# Editing a minibinder against a bacterial Hsp90 activator homologue

The target is a bacterial Activator of Hsp90 ATPase homologue 1/2-like C-terminal domain-containing protein.

Target sequence: MANGIEKSIELAAPIERVWSALTDHEAFGQWFRVKLDGPFVVGQVTTGQITYPGHEGVKWTSVTEEIDAPRLFAFRWPHSENPDADISSAPSTRVEFRLKPTAKGTHLTISESGFETLPEDRREEARDGNEEGWEIQVQNIKAFVEA

Starting binder, the first parent: ESERERRKRLLRRQLAGEADLAEVAAYRELSRQMLERAVNVRRAARGLPIYPNLTQAELMSAARELGFPLRFVFFFFGVLDAAEARVRRREAAQ

Folding the sequences together gives this model.
């Protein structure tokens, strides 16, 4: 029933600033705390490493699925506990960032779906962890774009 | 109040800038316990020893060894460090 995550937030920033914060790989990396090795390109893998202190070197892997400026940015990322797994064959979820302009700025919705493709004994843990993660990260995005 | 509900309540107070140091410590310990259980479940499944009371550093090391998807772990610990720093700055200004 509730197999996914959806978080919404109102941002006091123009839509083009919010869009750049999400789709510019250097800006994304500042609020997310990751060093991405290159830009997001539809159909291509983006790699990187987490930069949060104490956690440096943990790998980021994603495949960019959509860039429809300034309304929709989407990628998939793996949930495999095998670090050598190919992203194309690993269980993964789709993350979407959807923007709408508002009178006071931008409405952002972040959603994540596809947890049903994960092994059943891992679904609740993965969903619950990412739900808390997005609750944190929407605040980091807000701080970044409203600064 | 369930463990999950308590953890979310503590998180939200930290994100709102309303938590005190005791609440930050409570969230930290609860998060450590949840990660410890996740690590030990995976160790048990592989026939490895289970250890109680692992430190944050020991849990991170175990998670890396197990290939546990560490991006979820960063959400837990990253909030703790930022919240603690905010509380300490607020107290220092008084």
């Amino acid at each position: 029933m509730a197999n996914g995550i959806e978080k919404s937030i109102e941002l006091a920033a123009p839509i083009e600033r919010v869009w750049s914060a999400l789709t510019d790989h250097e800006a994304f990396g500042q609020w997310f705390r990751v060093k991405l090795d290159g830009p997001f390109v539809v159909g291509q893998v983006t790699t990187g490493q987490i930069t949060y202190p104490g956690h440096e070197g943990v790998k980021w892997t994603s495949v960019t699925e959509e860039i429809d400026a300034p309304r929709l940015f989407a990628f998939r990322w793996p949930h495999s506990e095998n670090p050598d797994a190919d992203i194309s064959s690993a269980p993964s979820t789709r993350v979407e960032f959807r923007l709408k302009p508002t009178a006071k700025g931008t409405h952002l919705t972040i959603s994540e779906s596809g947890f049903e493709t994960l092994p059943e004994d891992r679904r609740e843990e993965a969903r619950d962890g990412n739900e808390e993660g997005w609750e944190i990260q929407v605040q980091n995005i807000k701080a970044f774009v409203e600064a | 109040e369930s463990e999950r509900e308590r953890r979310k309540r503590l998180l939200r107070r930290q994100l709102a800038g309303e938590a005190d140091l005791a609440e930050v410590a409570a969230y930290r310990e609860l998060s450590r316990q949840m990660l410890e259980r996740a690590v030990n479940v995976r160790r048990a499944a592989r026939g490895l020893p289970i250890y109680p009371n692992l430190t944050q550093a020991e849990l991170m090391s175990a998670a890396r060894e197990l290939g546990f998807p560490l991006r979820f772990v960063f959400f837990f610990f990253g909030v703790l460090d930022a919240a603690e720093a905010r509380v300490r700055r607020r107290e220092a200004a008084q």

Every structure and outcome here is computed, and none comes from a measurement.

## Mutant 1: Q to E at position 56, E to L at 65, P to Q at 69

Binder Q56 and E65, in helix 3, have no lasting contacts, while loop residue P69 rests on target E81. Under these edits, the predicted interaction is essentially undisturbed, and the parent stays. The new Q69 hydrogen-bonds to the backbone of target P78 and meets target H79, apparently an even trade.

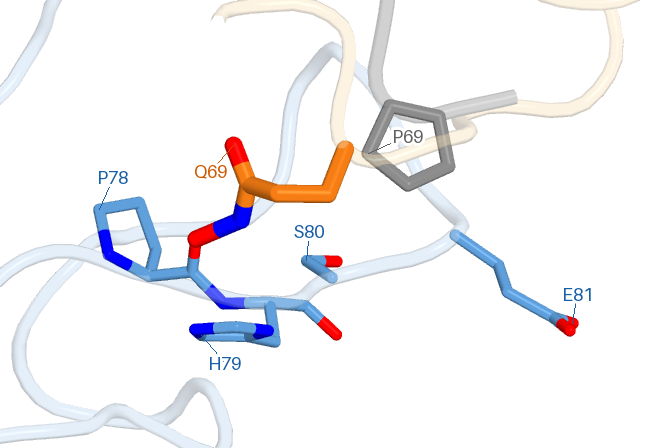
P to Q at position 69, with the old side chain gray, the new one orange and target P78, H79, S80 and E81 blue. Throughout, dashed lines are the polar contacts of just the one model drawn; a bond that most other predictions lack is treated as absent in the text.

## Mutant 2: R to E at position 42, F to M at 74

Binder R42, in helix 2, forms salt bridges with target E81 and E125. Binder F74, in helix 4, lies against target I50, H55 and V58. In comparison to the parent, the mutant shows a predicted loss of affinity and is dropped. Its pose is uncertain, but a glutamate would likely repel the two acids, and methionine may cover the nonpolar patch less well than a ring.

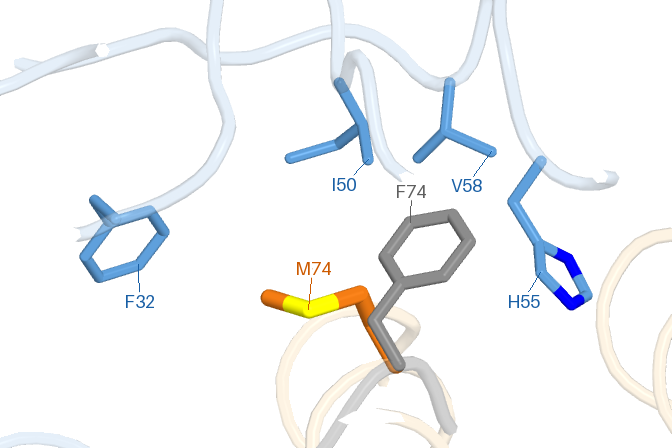
F to M at position 74, near target F32, I50, H55 and V58.

## Mutant 3: R to H at position 4, L to I at 11, R to K at 42

In binder helix 1, R4 pairs with target D128 and L11 sits on target E132 and I136. Binder R42 bridges target E81 and E125. When it comes to these edits, modelled binding gets far worse, so the parent stays. No reliable pose emerges. Even similar side chains may lack the required reach or shape, though no single edit can be blamed.

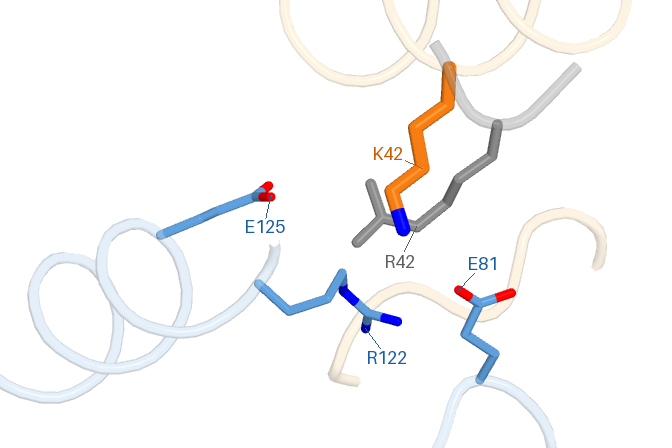
R to K at position 42, near target E81, R122 and E125.

## Mutant 4: L to P at position 11, F to Y at 76, A to G at 82

Binder L11 contacts target E132 and I136. In helix 4, F76 grazes target G129 and E132, and A82 grazes target Y52. These edits, applied to the parent, yield a far looser binder in the prediction and are discarded. The complex cannot be placed confidently, but proline probably disrupts helix 1, and glycine may loosen helix 4.

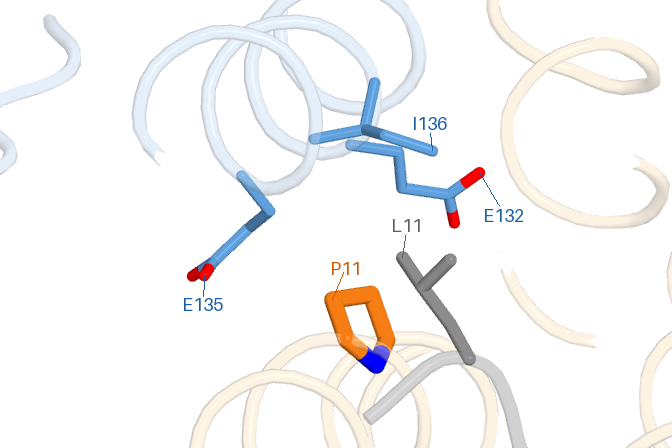
L to P at position 11, near target E132, E135 and I136.

## Mutant 5: L to M at position 15, F to I at 74

Binder L15, in helix 1, leans on target E135 and I136, and F74 covers target I50, H55 and V58. If you make both edits, predicted binding goes down, so neither is kept. The new contacts are uncertain. A second setback involving binder F74 suggests that its patch prefers a broad aromatic face.

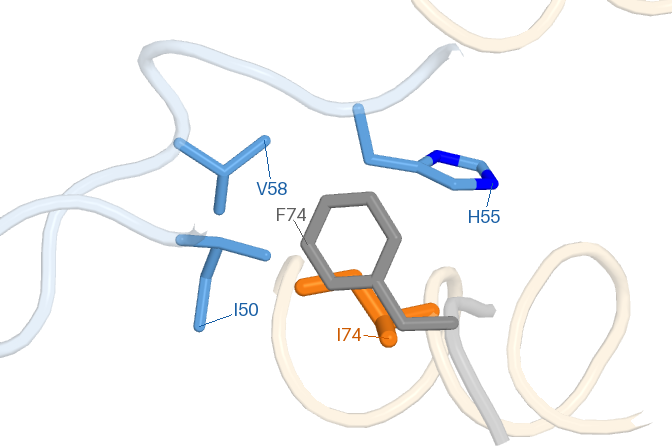
F to I at position 74, near target I50, H55 and V58.

## Mutant 6: F to K at position 68, P to T at 69

In the binder's loop, F68 skims target E81 and E125, and P69 rests on target E81. There is reason to expect that these edits make binding neither stronger nor weaker, and the parent stays. Binder K68 only brushes the target and T69 holds no lasting contact, so the proline's packing seems dispensable.

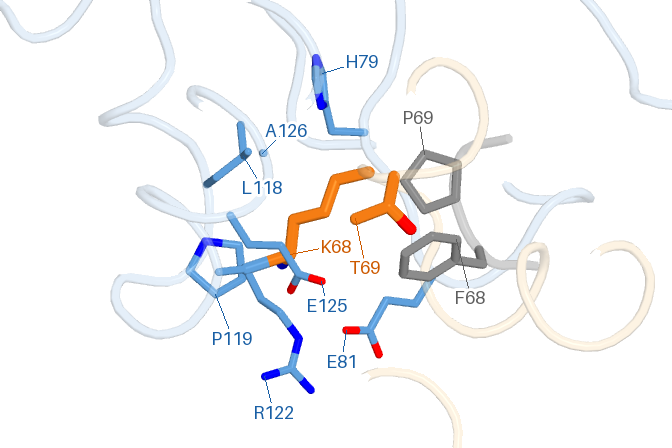
F to K at position 68 and P to T at 69, with the old binder overlaid on the new pose, near target H79, E81, R122 and E125.

## Mutant 7: F to L at position 75, G to H at 78

In binder helix 4, F75 lies on target G133 and Q137, and the G78 backbone hydrogen-bonds to target Y52. Due to these edits, the predicted interaction is reinforced, and this mutant becomes the parent. The contacts do not explain it: binder L75 has no steady partner, and H78 only grazes target R33. Replacing a flexible glycine may steady the helix.

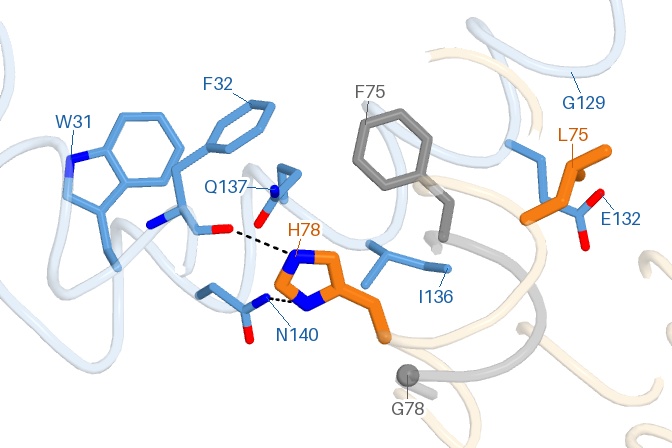
F to L at position 75 and G to H at 78, near target W31, F32, I136 and Q137.

## Mutant 8: R to N at position 64, F to L at 77, H to G at 78

Binder R64, in helix 3, skims target H55, G57 and V58. Binder F77 sits on target H55, and H78 grazes target R33. Compared with the parent, this mutant shows lower computed affinity and is set aside. Binder N64 and G78 make only glancing contacts, while the L77 backbone hydrogen-bonds to target Y52. The return of glycine may cost helix stability.

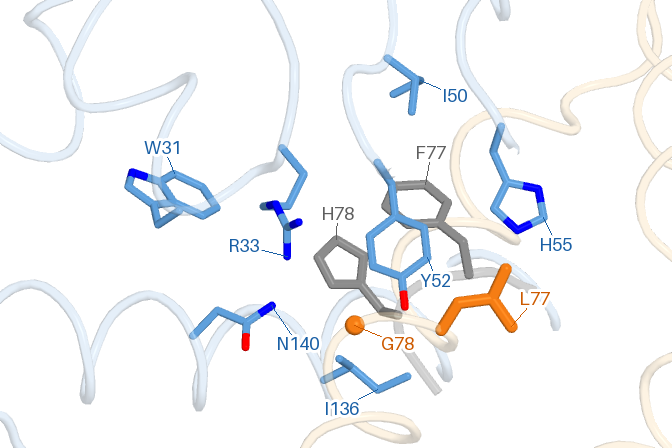
H to G at position 78 and F to L at 77, near target R33, Y52 and H55.

## Mutant 9: R to M at position 7

Binder R7, in helix 1, forms a salt bridge with target E132. With methionine here, modelled binding gets worse, and the parent stays. Binder M7 hardly reaches that glutamate, which now pairs with binder R4. The missing charge is the likely cause, and the substitute bridge apparently does not compensate.

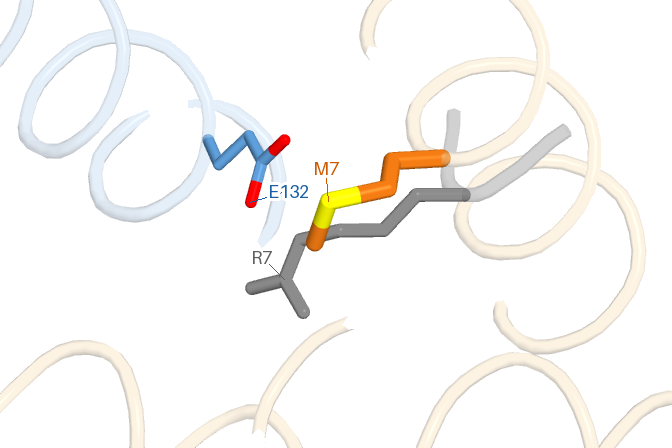
R to M at position 7, near target E132.

## Mutant 10: R to H at position 42, H to I at 78

Binder R42 bridges target E81 and E125, and H78 lightly touches target R33. Together, the edits are predicted to yield a much looser binder, and they are dropped. There is no dependable pose, but histidine is short and mostly neutral, so at position 42 it probably cannot hold both acids.

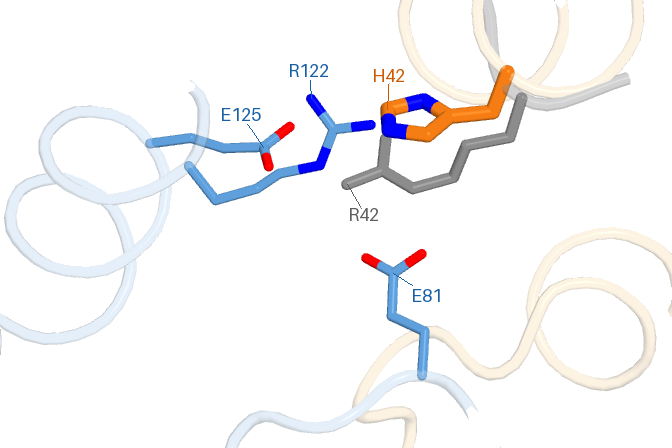
R to H at position 42, overlaid on the parent's pose, near target E81, R122 and E125.

## Mutant 11: F to M at position 68

In this parent, loop residue F68 has no persistent target contact. If you make this edit, predicted binding goes up, giving a new parent. Binder M68 only brushes target E81, but elsewhere binder R46 gains a salt bridge to target E81, R71 a hydrogen bond to target H79, and L75 a contact with target G133. The flexible methionine may let its neighbours settle closer.

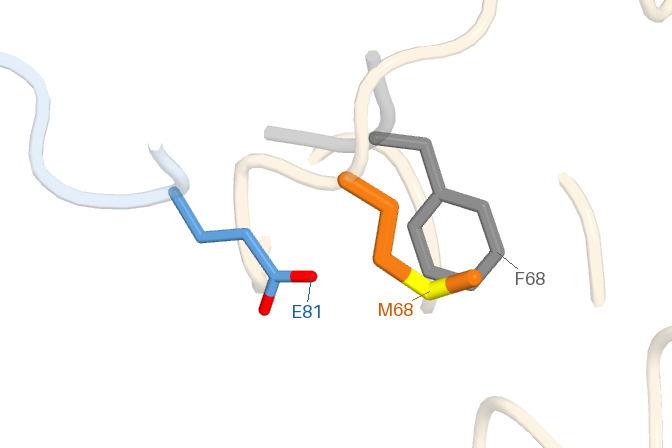
F to M at position 68, near target E81.

## Mutant 12: R to K at position 7, Y to I at 27, F to L at 77

Target E132 takes a salt bridge from binder R7 and a hydrogen bond from binder Y27, in helix 2. Binder F77 rests on target H55. These edits are expected to make binding weaker and are not kept. Binder K7 preserves the bridge, but I27 loses contact and L77 only skims the surface. The missing tyrosine hydroxyl may contribute, as may hydrogen bonds lost at binder R64 and R71.

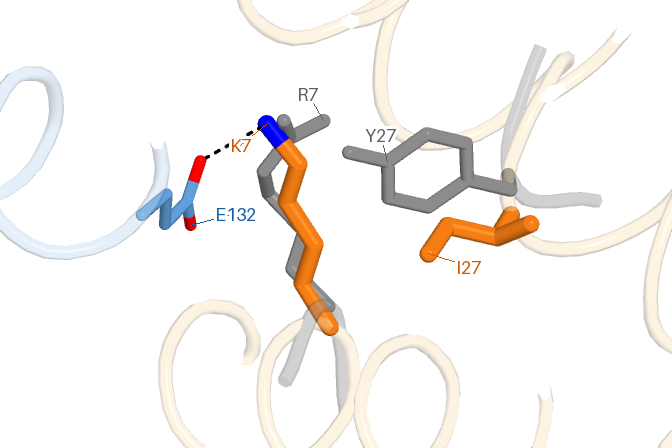
R to K at position 7 and Y to I at 27, near target E132.

## Mutant 13: R to Q at position 71

Binder R71, in helix 4, lies against target W77 and hydrogen-bonds to the target's P78 backbone and H79. Due to this edit, the modelled interaction is severely undermined, and the parent stays. Binder Q71 still meets target W77 but makes neither hydrogen bond, and binder R46 and R64 also lose polar contacts. The site seems to need arginine's length and multiple donors.

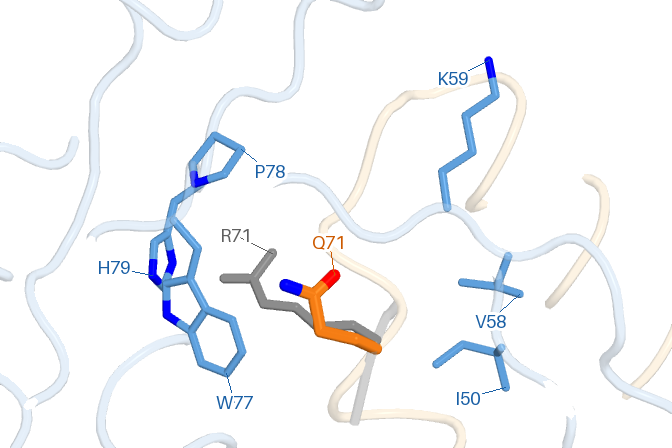
R to Q at position 71, near target W77, P78 and H79.

## Mutant 14: L to W at position 11

Binder L11 nestles among target E132, E135 and I136. Relative to the parent, the mutant shows a large predicted loss of affinity and is discarded. Binder W11 adds a hydrogen bond to target E135, but binder K8 exchanges target E131 for D128 and approaches the like charge of target R127. The bulky ring probably displaces helix 1.

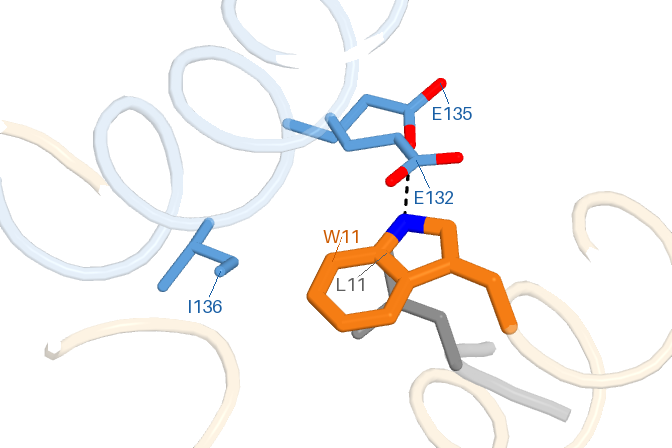
L to W at position 11, near target E132, E135 and I136.

## Mutant 15: F to H at position 72, F to Q at 74, H to F at 78

In binder helix 4, F72 sits among target F32, W77, N130, G133 and W134. Binder F74 covers target F32, R33, I50, Y52 and H55, and binder H78 meets target Y52. When it comes to this trio, computed binding gets far worse, and the parent stays. Binder F78 contacts target R33 and Y52, but H72 reaches only target A126 and Q74 scarcely engages. Polar side chains likely forfeit the nonpolar burial that both phenylalanines supply.

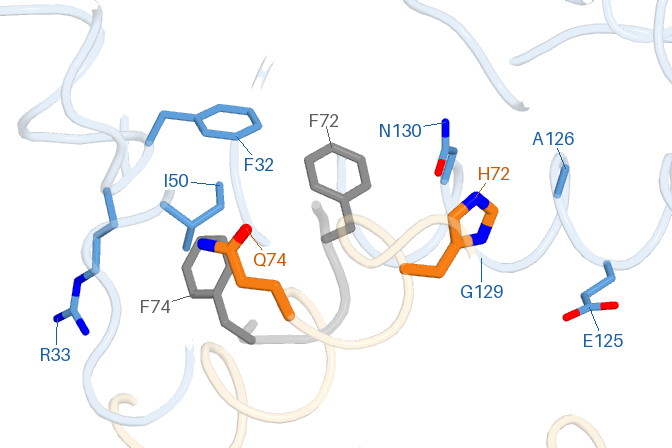
F to H at position 72 and F to Q at 74, near target F32, I50, A126 and N130.

## Mutant 16: V to Y at position 73, F to L at 77

In binder helix 4, V73 has no steady partner, and F77 leans on target H55. Applied together, these edits yield a tighter predicted binder, which becomes the parent. Both new residues only graze the target, while binder M60 regains target H55 and binder H78 hydrogen-bonds to target R33, suggesting a favorable shift in seating. Binder L77 also appears in two rejected mutants, so the tyrosine may matter, but neither edit is tested alone.

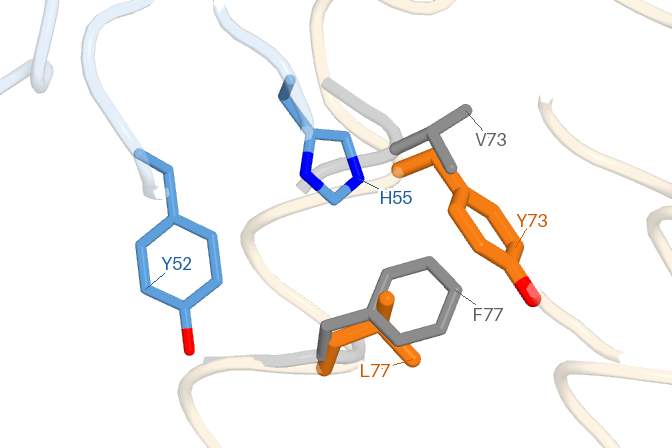
F to L at position 77 and V to Y at 73, near target Y52 and H55.

## Mutant 17: S to V at position 31, F to I at 76, A to E at 82

Binder S31, in helix 2, and A82 make no lasting contacts, while F76 now rests on target E132 and I136. There is reason to expect that these edits make binding stronger, and all three are carried forward. Binder V31 stays out of contact, I76 keeps the same partners, and E82 forms a salt bridge with target R33. That pair is a plausible contributor, alongside new bridges from binder K8 to target E132 and E135.

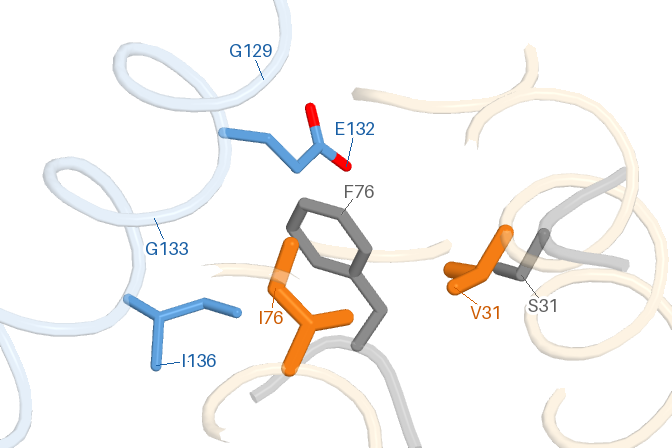
F to I at position 76 and S to V at 31, near target G129, E132, G133 and I136.

## Mutant 18: R to D at position 7, Y to I at 73, H to F at 78

Binder R7 pairs with target E132, Y73 now hydrogen-bonds to target E125, and H78 lies against target R33, Y52 and P53. Due to these edits, the predicted interaction is badly undermined, and the parent stays. Binder D7 sits close to target E132, I73 loses contact, and F78 retains only target Y52. Repulsion between the acids probably compounds the lost hydrogen bond.

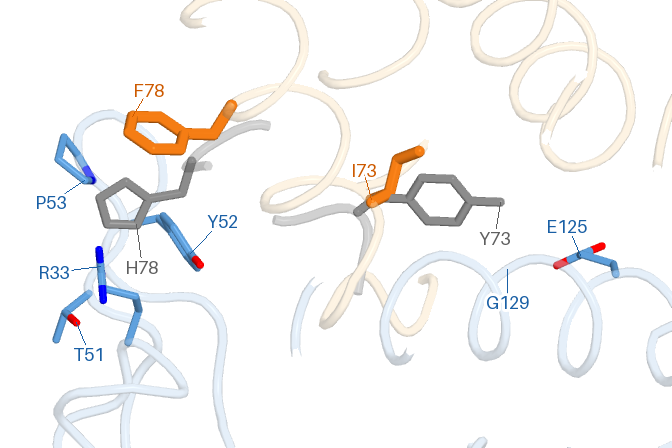
H to F at position 78 and Y to I at 73, near target R33, Y52, P53 and E125.

## The final design

Mutant 17 is the best overall, with a confidently modelled interface and far better predicted binding than the start. It carries V31, M68, Y73, L75, I76, L77, H78 and E82.

Final sequence: ESERERRKRLLRRQLAGEADLAEVAAYRELVRQMLERAVNVRRAARGLPIYPNLTQAELMSAARELGMPLRFYFLILHVLDEAEARVRRREAAQ

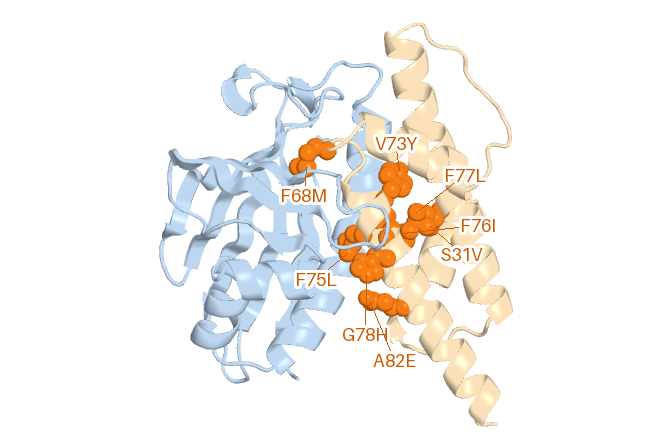
The final complex, with the target pale blue, the binder pale orange and side chains that differ from the start as orange spheres.

## What this target wants from a binder

The predictions favor positive charge facing the target's acids. Binder R4, R7, K8 and R12 meet target D128, E131, E132 and E135, with the clearest evidence at position 7. Among them, binder position 11 suits a side chain of leucine's size. Binder R42 bridges target E81 and E125, and every mutant replacing it fares worse, though each carries other edits.

On helix 4, the models favor arginine at 71 for the target's W77 and P78, and phenylalanines at 72 and 74 for the nonpolar surfaces around target F32 and I50. Methionine is preferred to phenylalanine at binder position 68. Binder L75 with H78, Y73 with L77, and V31 with I76 and E82 are supported only as groups, while positions 56, 65 and 69 appear tolerant.

The predictions argue against acids at binder positions 7 and 42, proline or tryptophan at 11, glutamine at 71, and polar replacements for the rings at 72 and 74.